# Side-chain swaps in a minibinder against an Opisthorchiidae calponin-homology domain protein

The target is a calponin-homology (CH) domain-containing protein from the Opisthorchiidae, a family of liver flukes. The site is mostly helical and mixes hydrophobic with charged side chains.

Target sequence, possibly a single domain of the protein: MSGFDSEAAARILRWIRALKKPPSMHGPCWEASKKLPQDVQSIGSNEFGDYLKDGLALGYIMACLDPTLVHEVLENPIWEVSDKTTFEKLRQKERIRLFLQFLTSLNIESSDQFSVSGLNEKLDLERVVQCLREVTLMVGHLNGCTGPVEFQN

Starting minibinder, 91 residues: GKISSASKDGVEVHLEPHHIGNELFVFVELNDKNKGMLVVRSFRTKATEEKAKELLKEIQEMLNKLAPSVRVKIFLESFSDKEVELKVELN

Modelled complex:
Amino acid sequence: MSGFDSEAAARILRWIRALKKPPSMHGPCWEASKKLPQDVQSIGSNEFGDYLKDGLALGYIMACLDPTLVHEVLENPIWEVSDKTTFEKLRQKERIRLFLQFLTSLNIESSDQFSVSGLNEKLDLERVVQCLREVTLMVGHLNGCTGPVEFQN
Amino acid sequence: GKISSASKDGVEVHLEPHHIGNELFVFVELNDKNKGMLVVRSFRTKATEEKAKELLKEIQEMLNKLAPSVRVKIFLESFSDKEVELKVELN
Repeated sequence: MSGFDSEAAARILRWIRALKKPPSMHGPCWEASKKLPQDVQSIGSNEFGDYLKDGLALGYIMACLDPTLVHEVLENPIWEVSDKTTFEKLRQKERIRLFLQFLTSLNIESSDQFSVSGLNEKLDLERVVQCLREVTLMVGHLNGCTGPVEFQN
Repeated sequence: GKISSASKDGVEVHLEPHHIGNELFVFVELNDKNKGMLVVRSFRTKATEEKAKELLKEIQEMLNKLAPSVRVKIFLESFSDKEVELKVELN
């Protein structure tokens, strides 16, 4: 088992922040992406997990890669932060599950994905980095940009 | 959807429905301050009105077993392709 790749983790966060923002995008998923570091070359596993564990930045990835999902990310309360702490914890898990479903729609096999608890509870952040690194490579290979990508031809 | 809440005699119930794709999720919190009991659960079913009503009946029965000092009633206020609204009452 490889250790946590702190340089890949930093590249992933920079990649998310560098994705081309859809014109109408706003709200908590966009704000989460703006909080990600731009200039770090390395990041520890705990801090990496803290940036991603609530699932909001993952919603931003979805909206950037598939513009048909922008309205879902903007309008569905699952992508808003709840004032009710117990329900916010449930929302975080569901946001991550929705992102994993999105990865499946990109033909990323479940064996190459991470688990909800692996990210939300920081139980397997090495796997999260491995998976997201593959996503960055797949997106770059398909069109060489951060814009919309057509995944279901 | 919108959180629906009710409180009576130290018992609080909160419900939050989410209609996502073909699925309906209902987050449930029961907080009985008299017993120091907090129950938080997520329930899932197919997003049809029939299945939603079945799930709400199951949730209502569970809450009434857990907090017998109150009578929990859950109503499906509206159901559409885009939203679900619930109401909860305690008596």

The target presents I78, F87, L90 and L98 among the charges of K84, R91, E94 and R97. The binder covers them mainly with its second, third and fourth strands. Every structure and binding outcome here is a computed prediction, not a measurement.

## H14Y and I20V

With H14Y and I20V, both in the binder's second strand, predicted affinity increases over the start. Y14 lies against target K84 and F87 as the histidine did, while the shorter V20 keeps target I78 and L98 but lets go of N76. The larger ring may cover F87 better, though neither swap is tested alone. Both are carried forward.

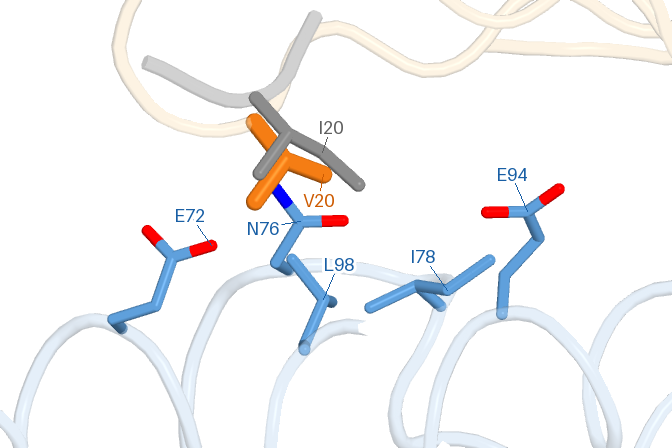
I20V beside target N76, I78 and L98, with the old side chain gray, the new one orange and target residues blue. Each close-up shows one of several predicted models, with close polar atoms joined by dashes; a bond that most other predictions lack is treated as absent in the text.

## H18F, F25Y, F27V and K82R

Combining H18F, F25Y, F27V and K82R ranks far lower than the best design so far. In the third strand, F27 spans target I78, F87, L90, R91 and E94, whereas valine reaches only F87. F18 keeps target P77 and I78, Y25 hydrogen-bonds to target R97, and the loop residue R82 grazes target E75. Binder V40 also loses target T86, but removing the central ring looks the likeliest cost.

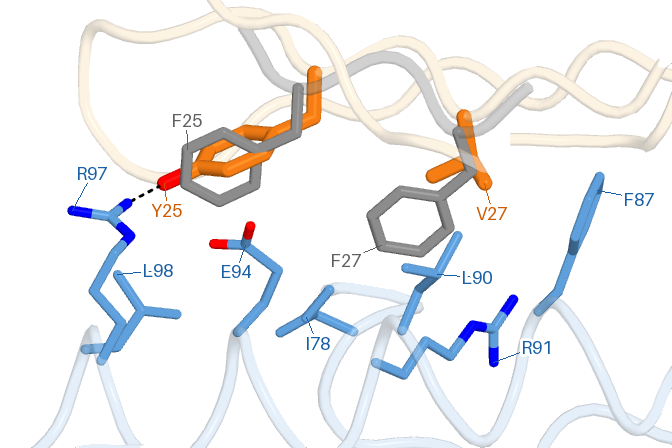
F27V and F25Y opposite target I78, F87, L90, E94 and R97.

## E16F and R41V

The pair E16F and R41V is predicted to be strongly deleterious. Binder E16 rests against target F87 and forms a salt bridge with R91, while binder R41 only brushes target L90. The variant cannot be placed reliably, so blaming the missing carboxylate is an inference.

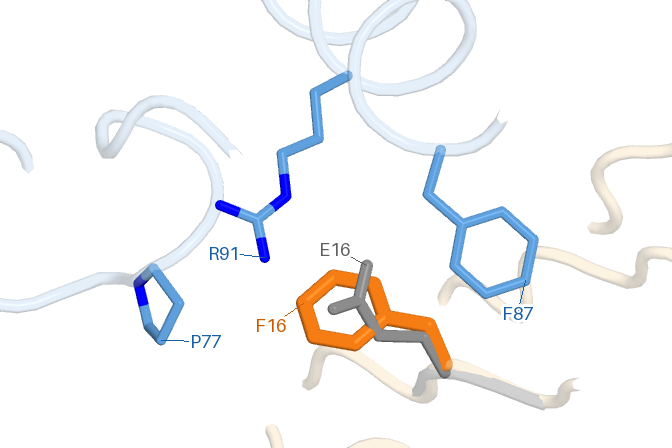
E16F near target F87 and R91, with the variant laid onto the earlier design's pose.

## V20N, E23T, F27W and K82N

The calculation heavily disfavors V20N, E23T, F27W and K82N together, and finds no dependable binding mode. The swaps put an amide where valine met target I78 and L98, remove the acid paired with target R97, and enlarge a ring that may already fill its space. Binder K82 had no stable contact to lose.

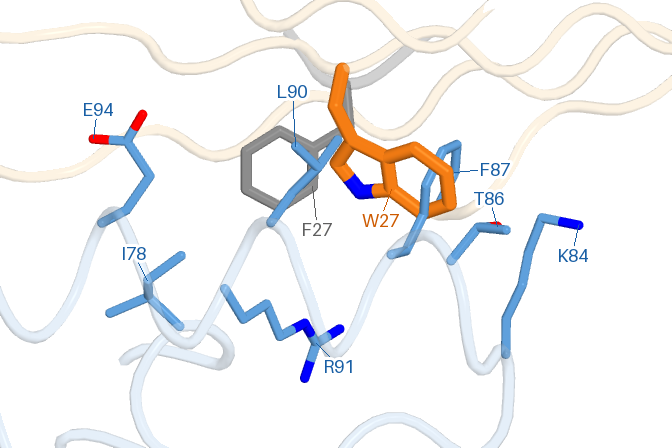
F27W superimposed on the earlier pose, among target I78, F87, L90 and R91.

## E16F, E23N, F25M and F27L

Predicted affinity decreases sharply with E16F, E23N, F25M and F27L, and the binder's position becomes uncertain. The acids that paired with target R91 and R97 are gone, along with two rings that covered the helix bearing those arginines. The losses cannot be separated.

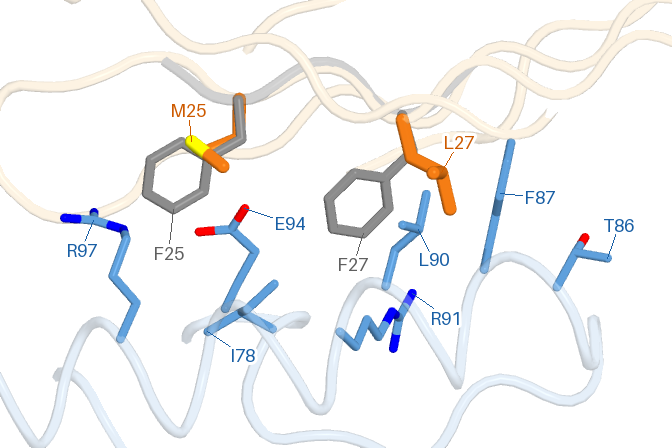
F27L and F25M overlaid on the earlier pose, facing target F87, L90, E94 and R97.

## I3R and L15S

Together, I3R and L15S are predicted to be very harmful, and no clear pose emerges. The binder's loop residue I3 sits against target K84 and F87, so arginine would bring a positive charge near a lysine. L15 hardly meets the target, and serine there may instead weaken the binder's own fold.

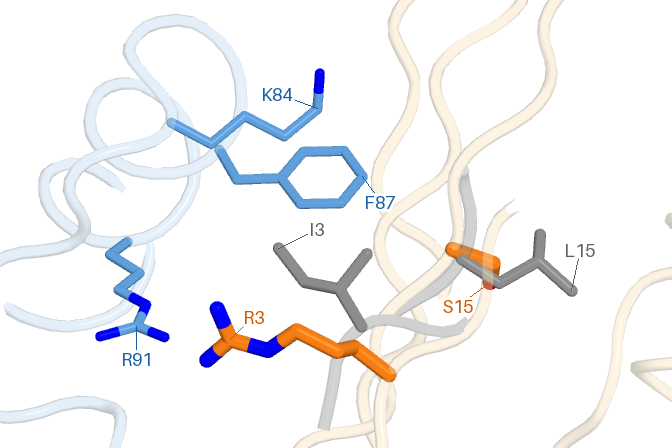
I3R and L15S placed on the earlier pose, near target K84 and F87.

## Y14E, F25H, F27Q and R44W

The variant carrying Y14E, F25H, F27Q and R44W ranks much lower, with no trustworthy placement. Three aromatic residues that covered the target from K84 to R97 become more polar, plausibly costing hydrophobic burial. Tryptophan also cannot replace the salt bridge from R44, in the binder's fourth strand, to target E94.

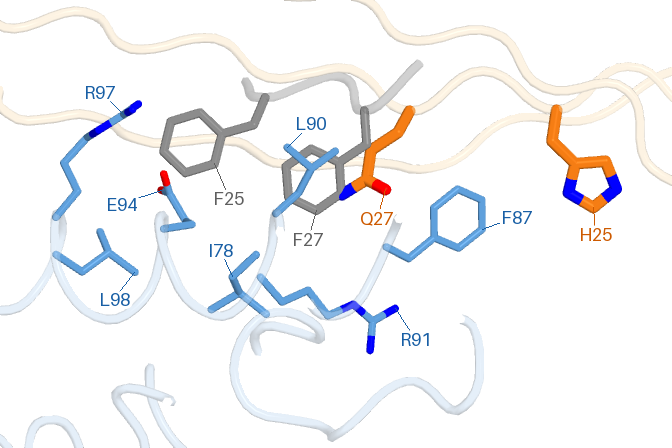
F27Q and F25H with target I78, F87, L90, E94 and R97.

## I3T and E16F

Pairing I3T with E16F is strongly disfavored, and the docking is unresolved. Threonine offers target K84 and F87 less nonpolar surface than isoleucine, and phenylalanine cannot balance the charge of target R91. E16F again accompanies a large drop, though never on its own.

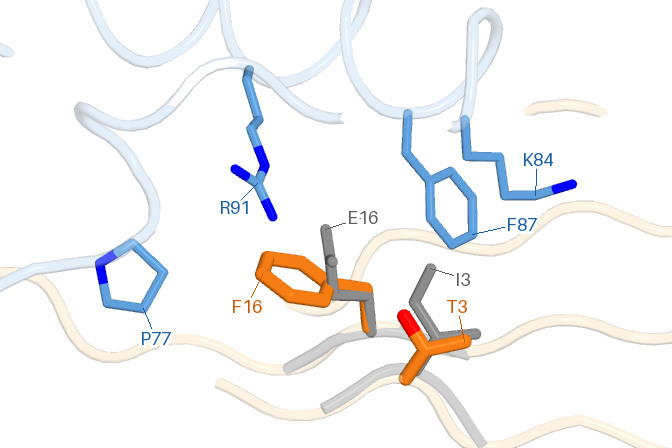
E16F and I3T mapped onto the earlier pose, beside target K84, F87 and R91.

## F27Y and V28D

With F27Y and V28D, predicted affinity decreases steeply and no reliable complex results. Tyrosine adds a hydroxyl that may be hard to satisfy between target I78, F87 and L90. Binder V28 scarcely contacts the target, but aspartate is a poor strand former and could unsettle the sheet. Either swap could be responsible.

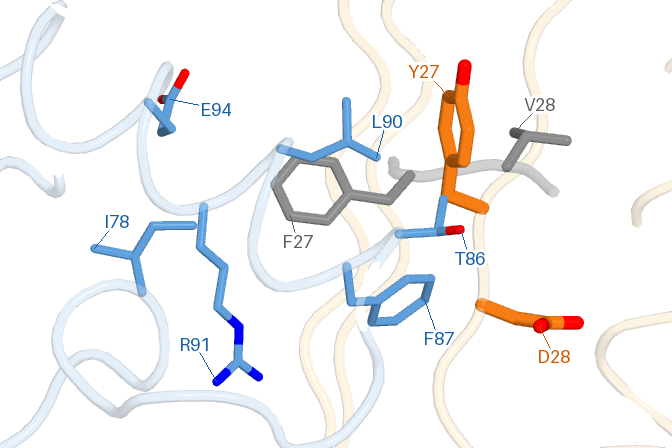
F27Y and V28D with target I78, F87, L90 and R91.

## H18I, H19V, V20I and F25L

The set H18I, H19V, V20I and F25L is predicted to be beneficial. Back at position 20, isoleucine reaches target E94 as well as I78 and L98, and V19 retains the backbone hydrogen bond to target N76. I18 meets target P77 and I78 more lightly than histidine did, and L25 keeps target E94 but gives up R97.

The contacts alone do not explain the gain, though β-branched residues may steady the second strand. All four swaps are carried forward in the best design so far.

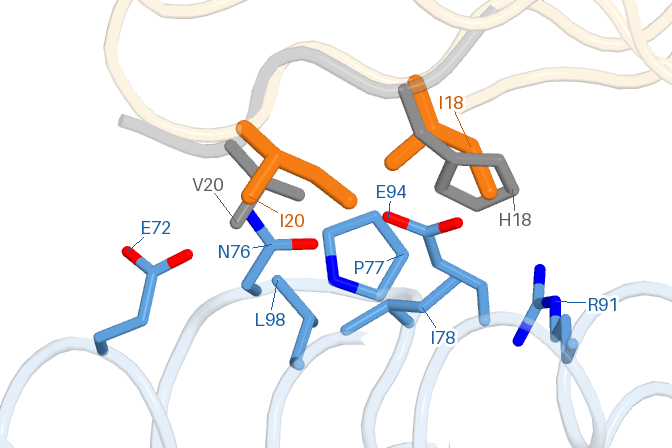
V20I and H18I alongside target N76, P77, I78, E94 and L98.

## L15F, I20Y, E23D and L25N

Taken together, L15F, I20Y, E23D and L25N are predicted to be neutral, and they are not kept. Y20 shifts to target E72, E75 and N76, D23 loses the salt bridge to target R97, and N25 and F15 make only glancing contacts. Binder V19 loses its hydrogen bond, while I18 and S42 settle against target I78 and L90, respectively. The new contacts may offset those lost, suggesting that this end of the interface is adaptable.

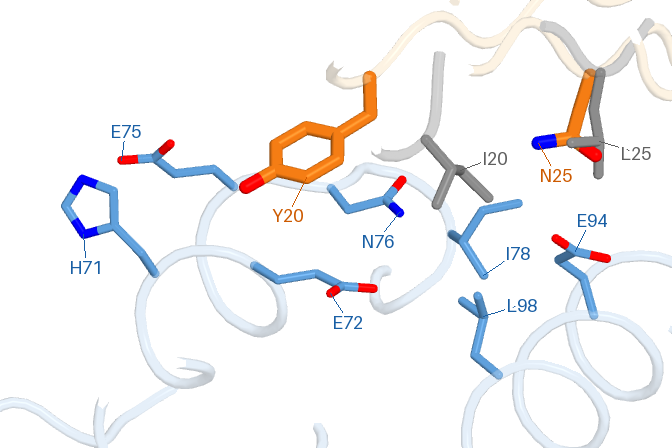
I20Y and L25N near target E72, E75, N76, I78 and E94.

## L15V, I20L, F27R and R44M

Introducing L15V, I20L, F27R and R44M is predicted to be highly deleterious and leaves the pose in doubt. The first two swaps are chemically mild. More suspect are R27, a positive charge where a ring lay against target L90 and R91, and M44, which cannot form a salt bridge with target E94.

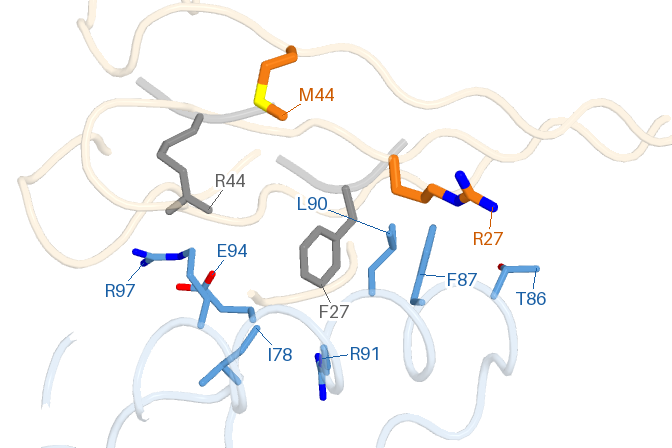
F27R and R44M opposite target F87, L90, R91, E94 and R97.

## Y14L, I18D, L25Y and R44D

This variant, with Y14L, I18D, L25Y and R44D, ranks far below the best design so far and has no well-defined placement. It removes the ring beside target F87 and adds bulk by target E94. The aspartates would lie near the target's hydrophobic I78 and acidic E94, both plausibly poor neighbors.

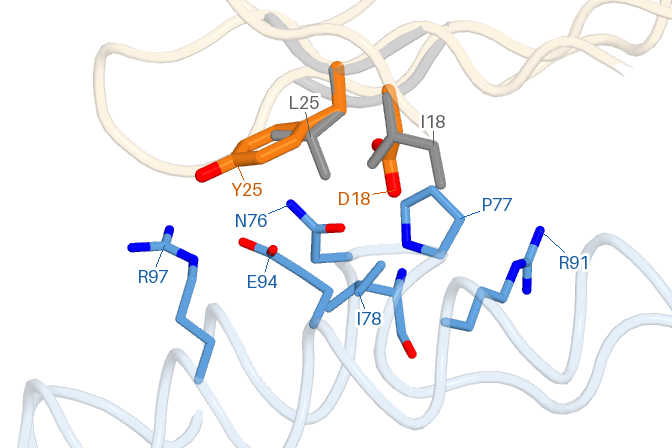
I18D and L25Y set onto the earlier pose, near target P77, I78 and E94.

## A47N and S78G

Predicted affinity is essentially unchanged by A47N and S78G, in a binder loop and the fifth strand. Neither position holds a steady target contact before or after, which fits the result. Binder I18 and S42 gain contacts with target I78 and L90 to no evident advantage, and the swaps are left behind.

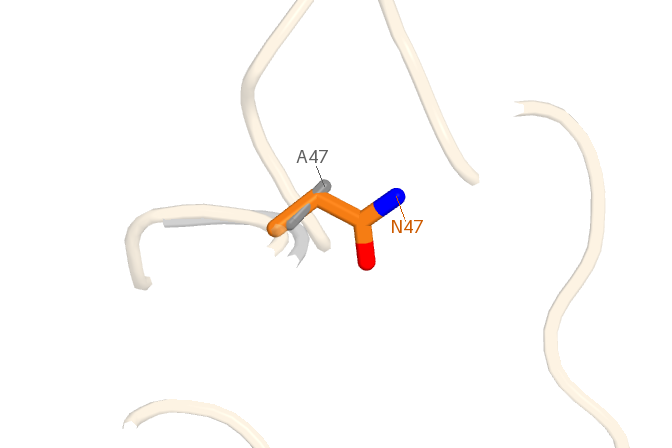
A47N, with no target residue close enough to be drawn.

## E16M and V28Y

E16M with V28Y is strongly disfavored by the calculation. Methionine still lies against target F87 and R91, but the salt bridge is gone. Y28, like valine, only skims target F87, and added contacts from binder I18 and V40 do not compensate. This suggests that charge matters at position 16, although the bulky Y28 could also strain the binder.

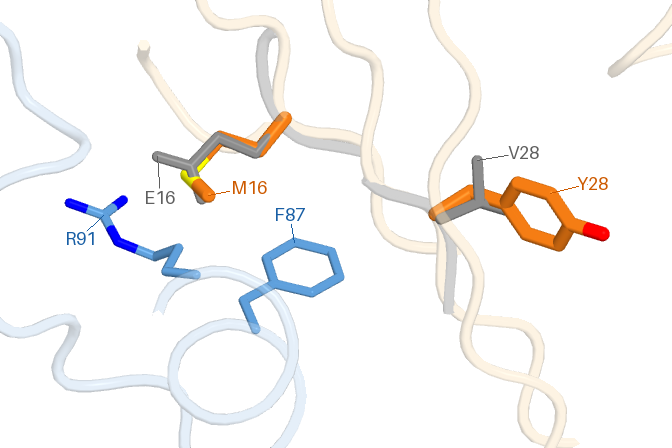
E16M and V28Y beside target F87 and R91.

## Y14F and M37Q

The swaps Y14F and M37Q are predicted to be harmless but bring no gain, and they are not adopted. F14 keeps target K84 and F87, so the tyrosine hydroxyl appears dispensable. Binder position 37 stays at the fringe of target T86, and binder E29 loses its packing against target K84 at no apparent cost.

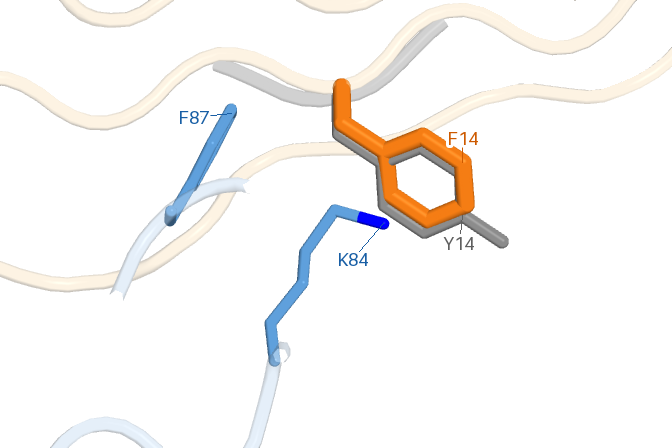
Y14F against target K84 and F87.

## The best design overall

The best design carries H14Y, H18I, H19V and F25L, with position 20 back at isoleucine. It ranks far higher than the start, and its interface is predicted with confidence.

Final sequence: GKISSASKDGVEVYLEPIVIGNELLVFVELNDKNKGMLVVRSFRTKATEEKAKELLKEIQEMLNKLAPSVRVKIFLESFSDKEVELKVELN

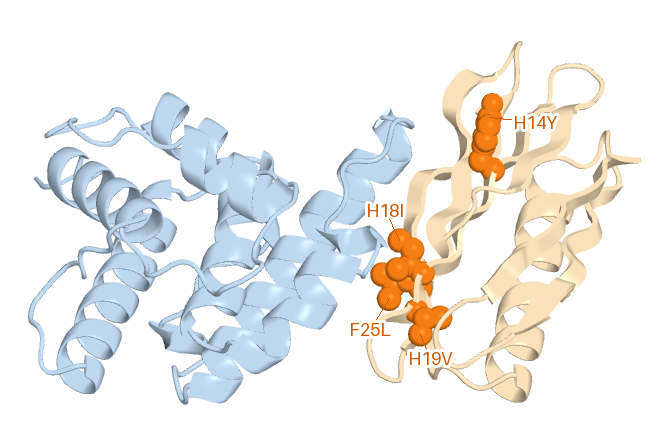
The whole final complex, with the target pale blue, the binder pale orange and side chains that differ from the start as orange spheres.

## What this target wants from a binder

The predictions favor a sheet that surrounds target F87. At its center, binder F27 spans target I78, F87, L90 and R91, while binder E16 pairs with R91. Every variant replacing this phenylalanine or this glutamate ranks far lower, though always with other swaps present.

Around them, the favored design has a hydrophobic I3 and an aromatic residue at 14 against target K84 and F87, with R44 bridging to target E94. Binder E29 bonds to target K84 and T86, and V40 covers target T86 and L90, but neither is varied. β-branched residues at 18 to 20 and leucine at 25 are favored as a group. That end seems more forgiving, since one variant gives up even the bridge from binder E23 to target R97 without a net predicted penalty.

The predictions argue against resizing the ring at 27 or making it polar, and against removing the charge at 16. More tentatively, they disfavor acids at 14, 18 or 44, a positive charge at 3, and polar residues at 15 and 28, which probably support the binder's own fold.